# Reading edits to a minibinder against ribosomal protein bS6

The target is small ribosomal subunit protein bS6: MRQYELMIILDPSQDERTVAPSLDKFLEVVRKDKGDVVKVDVWGKRRLAYPINKKEEGIYAVIDLKCESATVLELDRVLNLNDGVLRTKVLRLDK

The starting design is a helical minibinder of 76 residues: SSRREIVLEAMKRAAKIAEENPEEAYKIVEEAWKYADKPLRKKLYTILFALMDAPYSPRLKDILLKTIDEVIKELN

The two are predicted to dock like this:
């Protein structure tokens, strides 16, 4: 298993209080593959440095994961199918 | 620290080439990303996403360069 950081920018119309619960359904991919969701850190609604899909703001969430590479790639894929997700970035933490 | 210095030098290198070669600037910032602490990574995510989109928007290049400069000032 490897350590990943997954950054998600969500559509600003969503309720910040429900972001972590709403992400939980996607995170089941990690749990089903025997991975570990180490932390879900919702940074809140922030002004974007530039518009994404004509949005001037986005809700930032950062997720710390321990899982196989195939697992985090599948999670990234399913997140990007969701219209409420503006951007994602997966980064592997080496040591 | 040496980690902070690695990120600072990467930002300076990226700033020099961001307008002419945003793809290479993206690689520089991405390679430095793992040396940043979490608060700094918030700003680096903005820079990475702007570099992905910069070839399609002249106005975005100004925003990108201003954001890189802000990080450089914070690391000095």
């Amino acid at each position: 298993m490897r350590q990943y950081e997954l950054m998600i920018i969500l559509d600003p119309s969503q309720d910040e209080r429900t972001v972590a619960p709403s992400l939980d359904k996607f995170l089941e991919v990690v749990r089903k593959d025997k991975g570990d969701v180490v932390k879900v850190d919702v940074w809140g609604k922030r002004r974007l440095a530039y518009p994404i899909n004509k949005k001037e703001e986005g809700i930032y969430a950062v997720i710390d994961l321990k899982c196989e590479s195939a697992t985090v790639l599948e999670l990234d894929r399913v997140l990007n199918l969701n219209d409420g997700v503006l951007r994602t970035k997966v980064l592997r933490l080496d040591k | 620290s040496s980690r902070r210095e690695i990120v600072l030098e990467a930002m300076k290198r990226a700033a020099k080439i961001a307008e002419e070669n945003p793809e290479e600037a993206y690689k520089i910032v991405e390679e430095a990303w793992k040396y940043a602490d979490k608060p700094l990574r918030k700003k680096l995510y903005t820079i990475l996403f702007a570099l992905m989109d910069a070839p399609y928007s002249p106005r975005l290049k100004d925003i990108l360069l201003k954001t890189i400069d802000e990080v450089i000032k914070e690391l000095n």

The site lies mostly on the target's β-strands. These carry nonpolar and aromatic side chains, including Met7, Ile9, Trp43, Tyr60, Val62 and Leu91, alongside the acidic Glu5 and Asp41 and the basic Arg46, Arg87 and Lys89. Target loops add Ala49, Tyr50, Ile52 and Leu93.

All structures and binding effects described here are computed, not measured. Each mutant is compared with the working design, meaning the best sequence so far, and every edit is made in the binder.

## Mutant 1: Lys42→Arg

Lys42→Arg, in helix 3, leaves predicted binding about the same. Both side chains are long and positively charged. Neither the starting design nor this mutant can be placed reliably on the target, so there are no trustworthy contacts to compare. Lys42 stays.

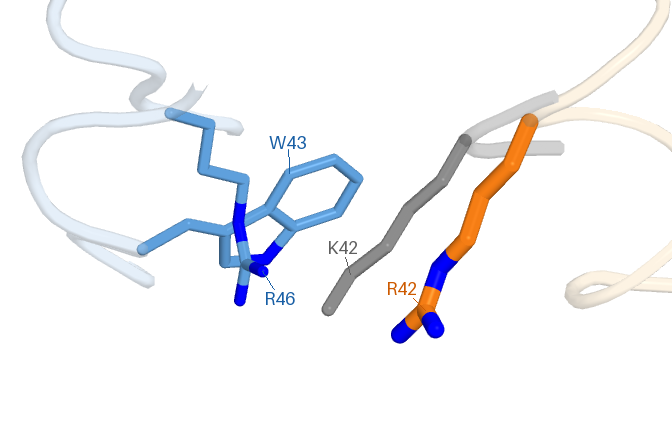
Lys42→Arg, with the old side chain in gray, the new one in orange, and target Trp43 and Arg46 in blue. These views use one predicted model apiece and draw its polar contacts as dashes; a bond that most other predictions lack is treated as absent in the text.

## Mutant 2: Arg41→Val

Arg41→Val, also in helix 3, is expected to hurt binding and is dropped. A long, charged side chain gives way to a short, branched one that is less suited to helices. With the placement of both designs uncertain, contacts cannot explain the result.

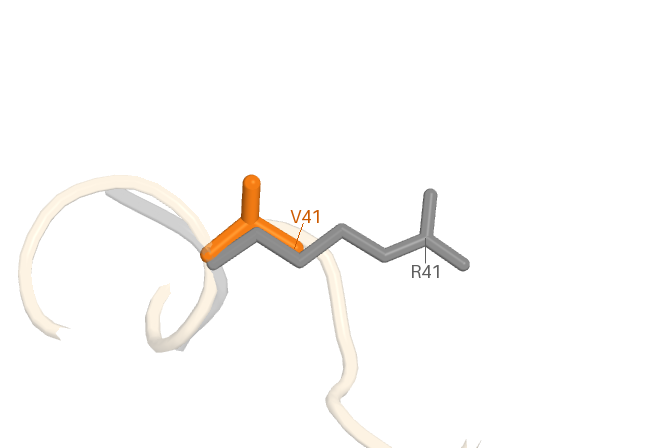
Arg41→Val, with the old binder laid onto the new pose and no target residue near enough to draw.

## Mutant 3: Phe49→Ile

With Phe49→Ile, farther along helix 3, the mutant is expected to be a weaker binder. The position remains hydrophobic but loses its flat ring. There is still no dependable model of the complex to show why this matters, and Phe49 is retained.

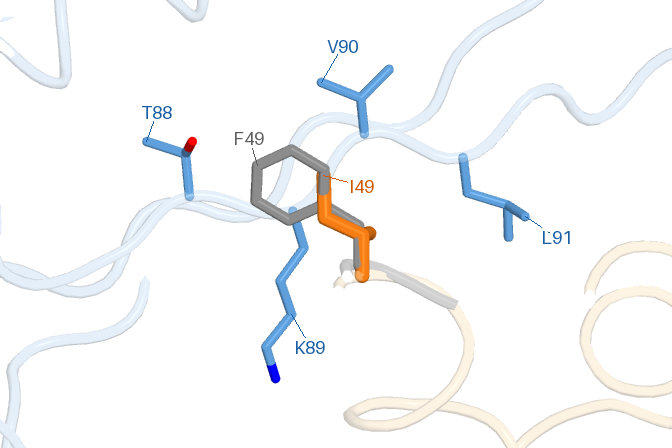
Phe49→Ile, with the old binder laid onto the new pose beside target Thr88, Lys89, Val90 and Leu91.

## Mutant 4: Phe49→Arg

The predicted effect of Phe49→Arg is negative. It puts a charge in place of a nonpolar ring, which would be costly if the position were buried, but neither design docks clearly enough to check. The edit is set aside.

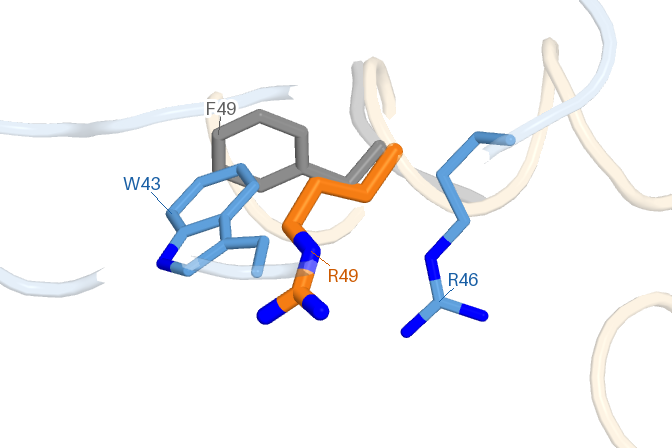
Phe49→Arg, with the old binder laid onto the new pose beside target Trp43 and Arg46.

## Mutant 5: Phe49→Tyr

Phe49→Tyr is expected to reduce affinity. Tyrosine adds only a hydroxyl, which suggests that an aromatic ring alone is not enough here, although the binding geometry remains unresolved. The starting sequence is still the working design.

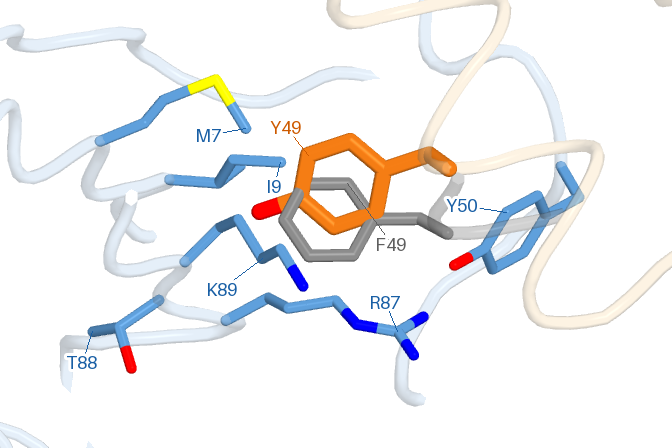
Phe49→Tyr with target Met7, Ile9, Tyr50, Arg87, Thr88 and Lys89.

## Mutant 6: Tyr26→Glu

With Tyr26→Glu, in helix 2, the mutant is expected to be a much stronger binder. The design now takes a well-defined position on the target, with Glu26 forming a salt bridge to target Lys89.

A carboxylate complements that lysine in a way neutral tyrosine cannot, and the pairing plausibly helps settle the binder's orientation. This mutant becomes the working design.

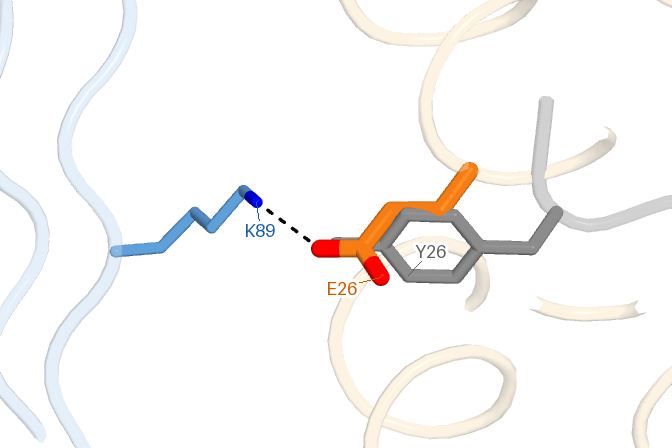
Tyr26→Glu with target Lys89.

## Mutant 7: Tyr45→Met

Tyr45→Met, in helix 3, is expected to enhance affinity. Tyr45 hydrogen-bonds to target Glu5 and rests against target Met7, Trp43 and Leu91. Met45 keeps the contacts with Met7 and Trp43, but trades Glu5 and Leu91 for target Ile8 and Tyr60.

Elsewhere, binder Glu26, Trp33 and Lys38 settle against target Lys89, Met7 and Trp43, respectively, while binder Leu48 leaves target Leu91. Flexible methionine may fit this nonpolar patch well enough to outweigh the lost hydrogen bond. The edit is carried forward.

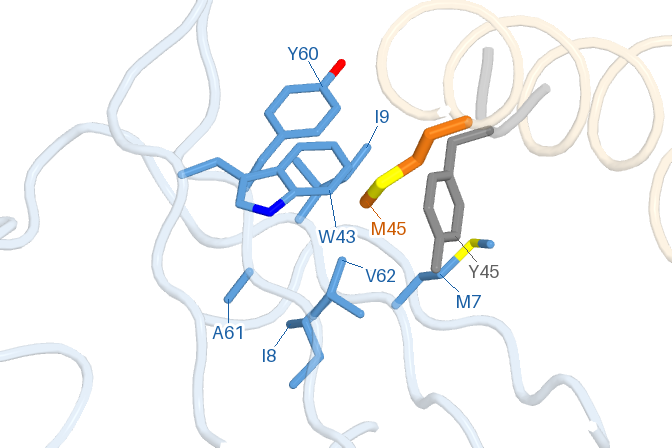
Tyr45→Met with target Met7, Ile8, Ile9, Trp43, Tyr60, Ala61 and Val62.

## Mutant 8: Asp53→Val

Predicted binding is greatly reduced by Asp53→Val, in helix 3. Asp53 lies against target Tyr50, hydrogen-bonds to it, and forms a salt bridge with target Arg87. Valine can supply neither polar interaction, which may be why the mutant has no reliable placement. Asp53 stays.

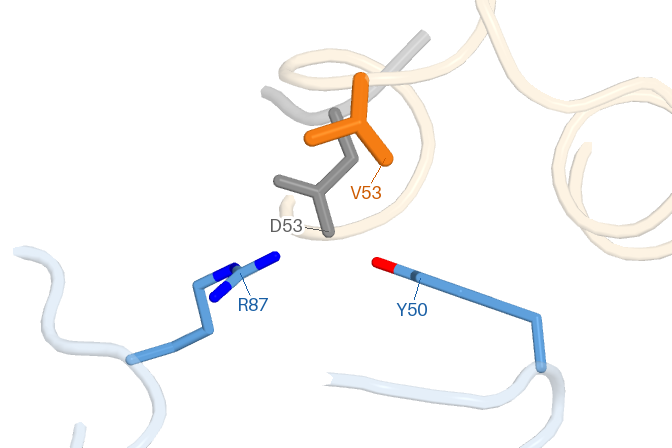
Asp53→Val, with the mutant laid onto the earlier design's pose beside target Tyr50 and Arg87.

## Mutant 9: Phe49→Ile

Made in the current working design, Phe49→Ile is expected to hurt binding. Phe49 spans target Met7, Ile9, Arg87, Thr88 and Lys89. Of these, isoleucine reaches only Ile9 and Arg87, though the backbone hydrogen bond with target Tyr50 survives.

Other contacts shift: binder Ser57 and Pro58 meet target Tyr50, for example, while binder Ala50 loses its backbone hydrogen bond to that residue. The smaller, branched side chain apparently cannot cover the ring's surface, and the edit is not kept.

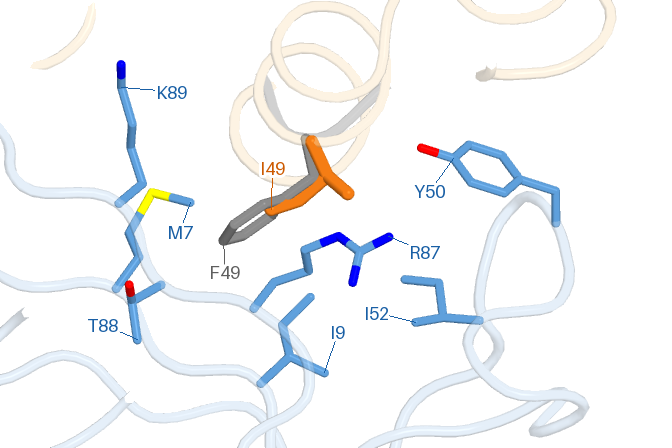
Phe49→Ile with target Met7, Ile9, Tyr50, Ile52, Arg87, Thr88 and Lys89.

## Mutant 10: Arg41→Asn

The predicted effect of Arg41→Asn is strongly negative. Arg41 pairs with target Glu5 and lies against target Trp43, whereas asparagine loses the salt bridge and only grazes the ring. Binder Lys34 and Lys38 also lose contact with target Leu93 and Trp43, respectively. Both reach and charge seem to matter, and Arg41 remains.

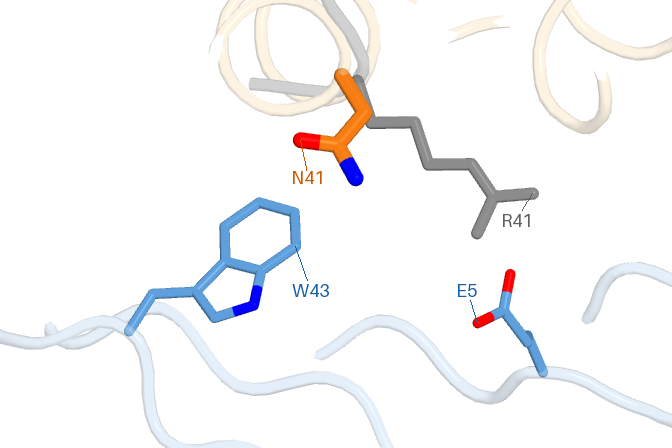
Arg41→Asn with target Glu5 and Trp43.

## Mutant 11: Met45→Phe

Met45→Phe is expected to reduce affinity sharply. Like methionine, the ring touches target Met7, Trp43 and Tyr60, and it exchanges target Ile8 for Ile9 and Val62. These contacts do not explain so large a drop. Since tyrosine also fares worse than methionine, a rigid ring may fit this space poorly. Met45 is kept.

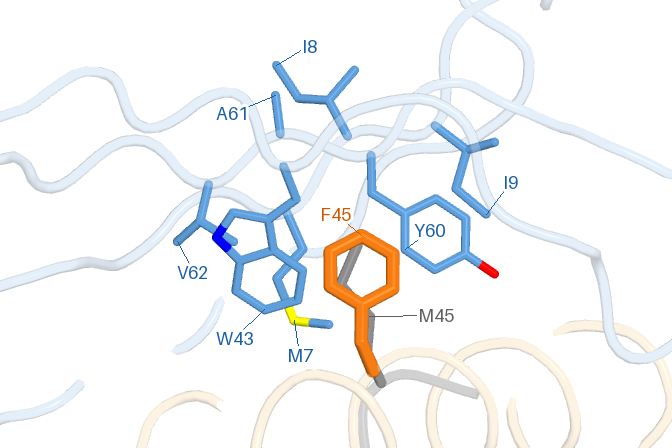
Met45→Phe with target Met7, Ile8, Ile9, Trp43, Tyr60, Ala61 and Val62.

## Mutant 12: Arg41→Tyr

With Arg41→Tyr, the mutant is expected to be a far weaker binder, and it is discarded. Its position on the target becomes uncertain. Tyrosine could in principle lie against target Trp43, but it cannot replace the salt bridge to target Glu5. Valine, asparagine and tyrosine all lack arginine's charge, a plausible common cause of their losses.

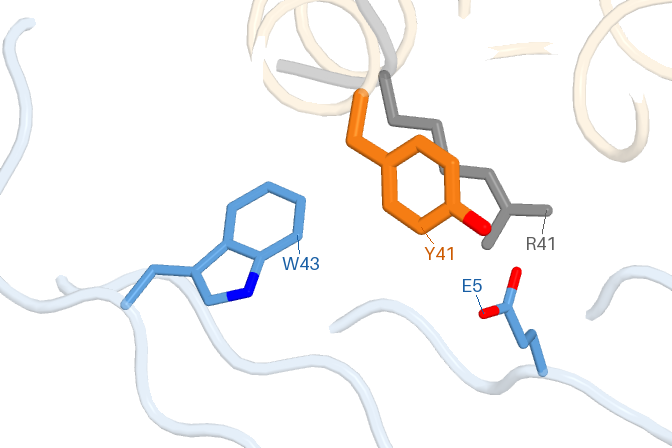
Arg41→Tyr with target Glu5 and Trp43.

## Mutant 13: Lys38→Arg

Lys38→Arg, in helix 3, is expected to hurt binding badly. Either residue forms a salt bridge with target Asp41 and touches target Trp43, so the local contacts offer no explanation.

Farther away, binder Ala50 loses its backbone hydrogen bond to target Tyr50, and binder Leu60 and Lys34 part from target Tyr50 and Leu93, respectively. Binder Asp53 gains close contact with target Arg87. The bulkier arginine may be nudging the whole binder, so even a conservative edit can be costly. Lys38 stays.

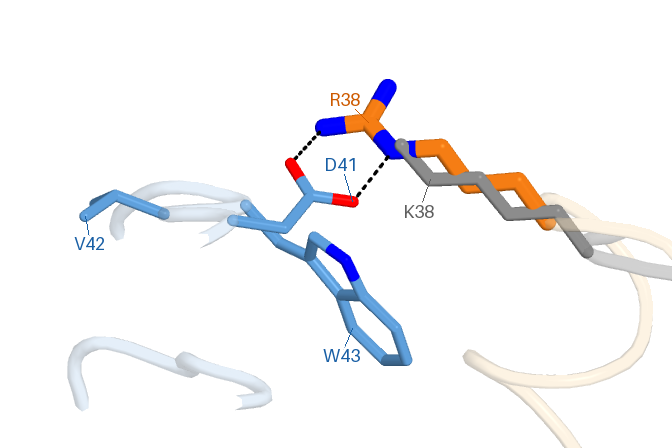
Lys38→Arg with target Asp41, Val42 and Trp43.

## Mutant 14: Lys42→Arg

Predicted binding is essentially unchanged when Lys42→Arg is made in this working design. Lysine touches target Trp43 and Arg46. Arginine keeps the Trp43 contact and still holds a positive charge near Arg46, so any repulsion presumably persists. The edit is not adopted.

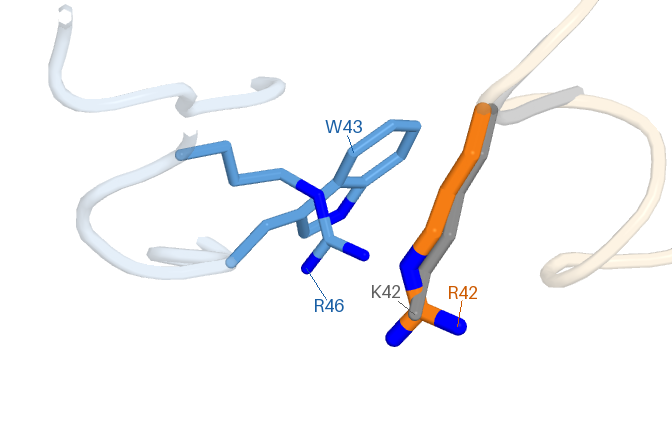
Lys42→Arg with target Trp43 and Arg46.

## Mutant 15: Thr67→Leu

Thr67→Leu, in helix 4, is expected to help binding. Threonine makes no consistent contact with the target, while the longer, nonpolar leucine reaches target Ala49. Binder Thr46 also gains a hydrogen bond to target Tyr60. The benefit may come from covering the loop, from a better seating of helix 3, or both. Leu67 joins the working design.

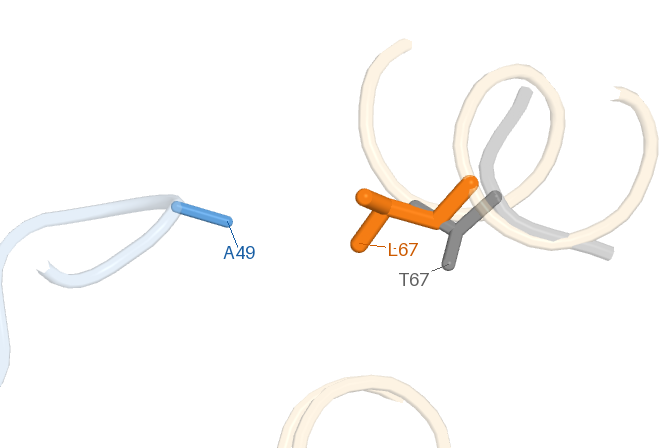
Thr67→Leu with target Ala49.

## Mutant 16: Glu30→Asp

The predicted effect of Glu30→Asp, in helix 2, is about neutral. The shorter acid no longer lies along target Lys89, but it keeps the salt bridge to it and the contact with target Leu91. Exact length seems unimportant while the charge is preserved. Glu30 remains.

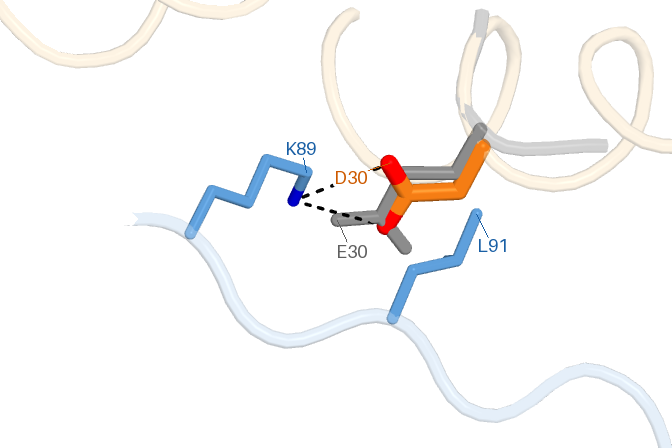
Glu30→Asp with target Lys89 and Leu91.

## Mutant 17: Phe49→Gln

Phe49→Gln is expected to reduce affinity greatly. Glutamine stays against target Ile9 but leaves Met7, Arg87, Thr88 and Lys89. It instead touches target Leu48 and Ile52 and hydrogen-bonds to the backbone of target Ala49 and Tyr50.

Meanwhile, binder Ala50 and Asp53 lose their hydrogen bonds to target Tyr50. The new polar bonds apparently cannot repay those losses and the missing ring, and the edit is rejected.

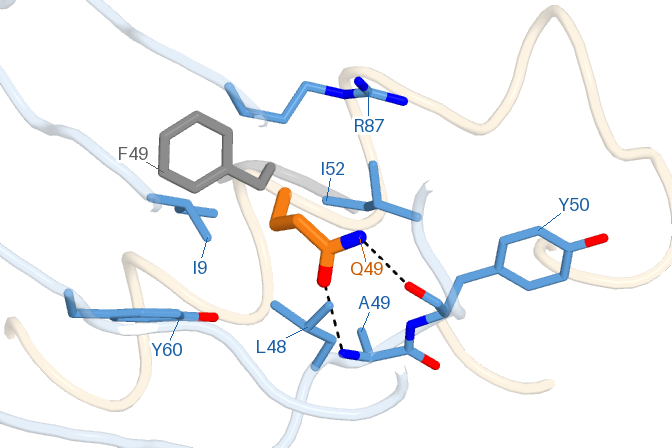
Phe49→Gln with target Ile9, Leu48, Ala49, Tyr50, Ile52, Tyr60 and Arg87.

## Mutant 18: Ile63→Trp

With Ile63→Trp, in helix 4, predicted binding is reduced. Isoleucine only brushes target Ala49 and Tyr50, whereas tryptophan presses against target Tyr50 and Pro51. The fuller contact does not account for the decline, though the large ring might crowd the loop or the binder's own helices. Ile63 is retained.

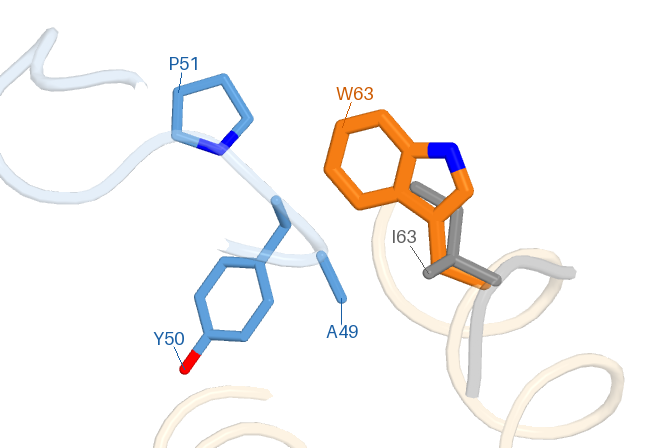
Ile63→Trp with target Ala49, Tyr50 and Pro51.

## Mutant 19: Lys34→Leu

Lys34→Leu, in helix 2, is expected to make little difference to binding. Both side chains rest on target Leu93, suggesting that lysine's hydrocarbon stem serves about as well as leucine. The working design keeps Lys34.

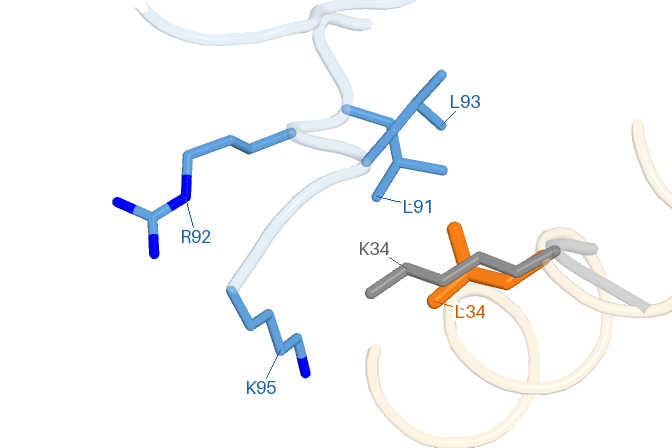
Lys34→Leu with target Leu91, Arg92, Leu93 and Lys95.

## The final design

The best design overall carries Tyr26→Glu/Tyr45→Met/Thr67→Leu. It has a confidently modelled interface and is expected to be a much stronger binder than the start.

Its sequence is: SSRREIVLEAMKRAAKIAEENPEEAEKIVEEAWKYADKPLRKKLMTILFALMDAPYSPRLKDILLKLIDEVIKELN

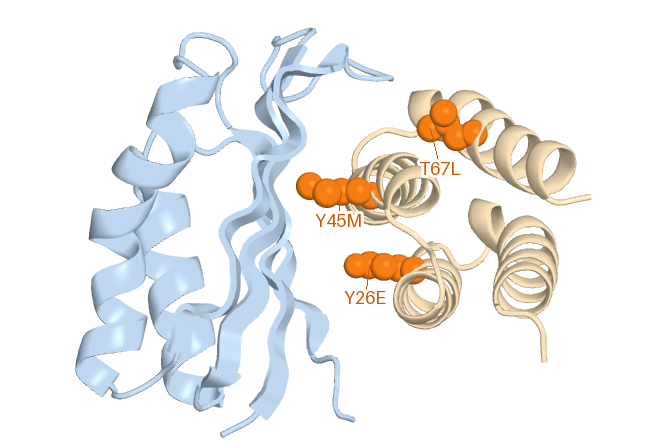
The final complex, with the target in pale blue, the binder in pale orange, and side chains that differ from the start as orange spheres.

## What this target wants from a binder

The predictions favor a nonpolar center laid across the target's strands. Flexible methionine suits binder position 45, against target Met7, Trp43 and Tyr60, and phenylalanine suits position 49, reaching from target Met7 to Lys89. Binder Trp33, Leu48 and Met52 add to this surface, although no edit tests them.

Around that center, the predictions favor complementary charges. Acids at binder positions 26 and 30 face target Lys89, and binder Asp53 engages target Arg87 and Tyr50. Binder Lys38 and Arg41 pair with target Asp41 and Glu5, respectively, and both touch target Trp43. At the loop, leucine is preferred to threonine at binder position 67, next to target Ala49.

Binder positions 30, 34 and 42 tolerate the edits tried. The predictions argue against removing the charge at 41 or 53, putting phenylalanine or tyrosine at 45, replacing Phe49, or enlarging Lys38 to arginine or Ile63 to tryptophan. They appear to reward side chains that fit and pair their charges, and added contact alone is no assurance of better predicted binding.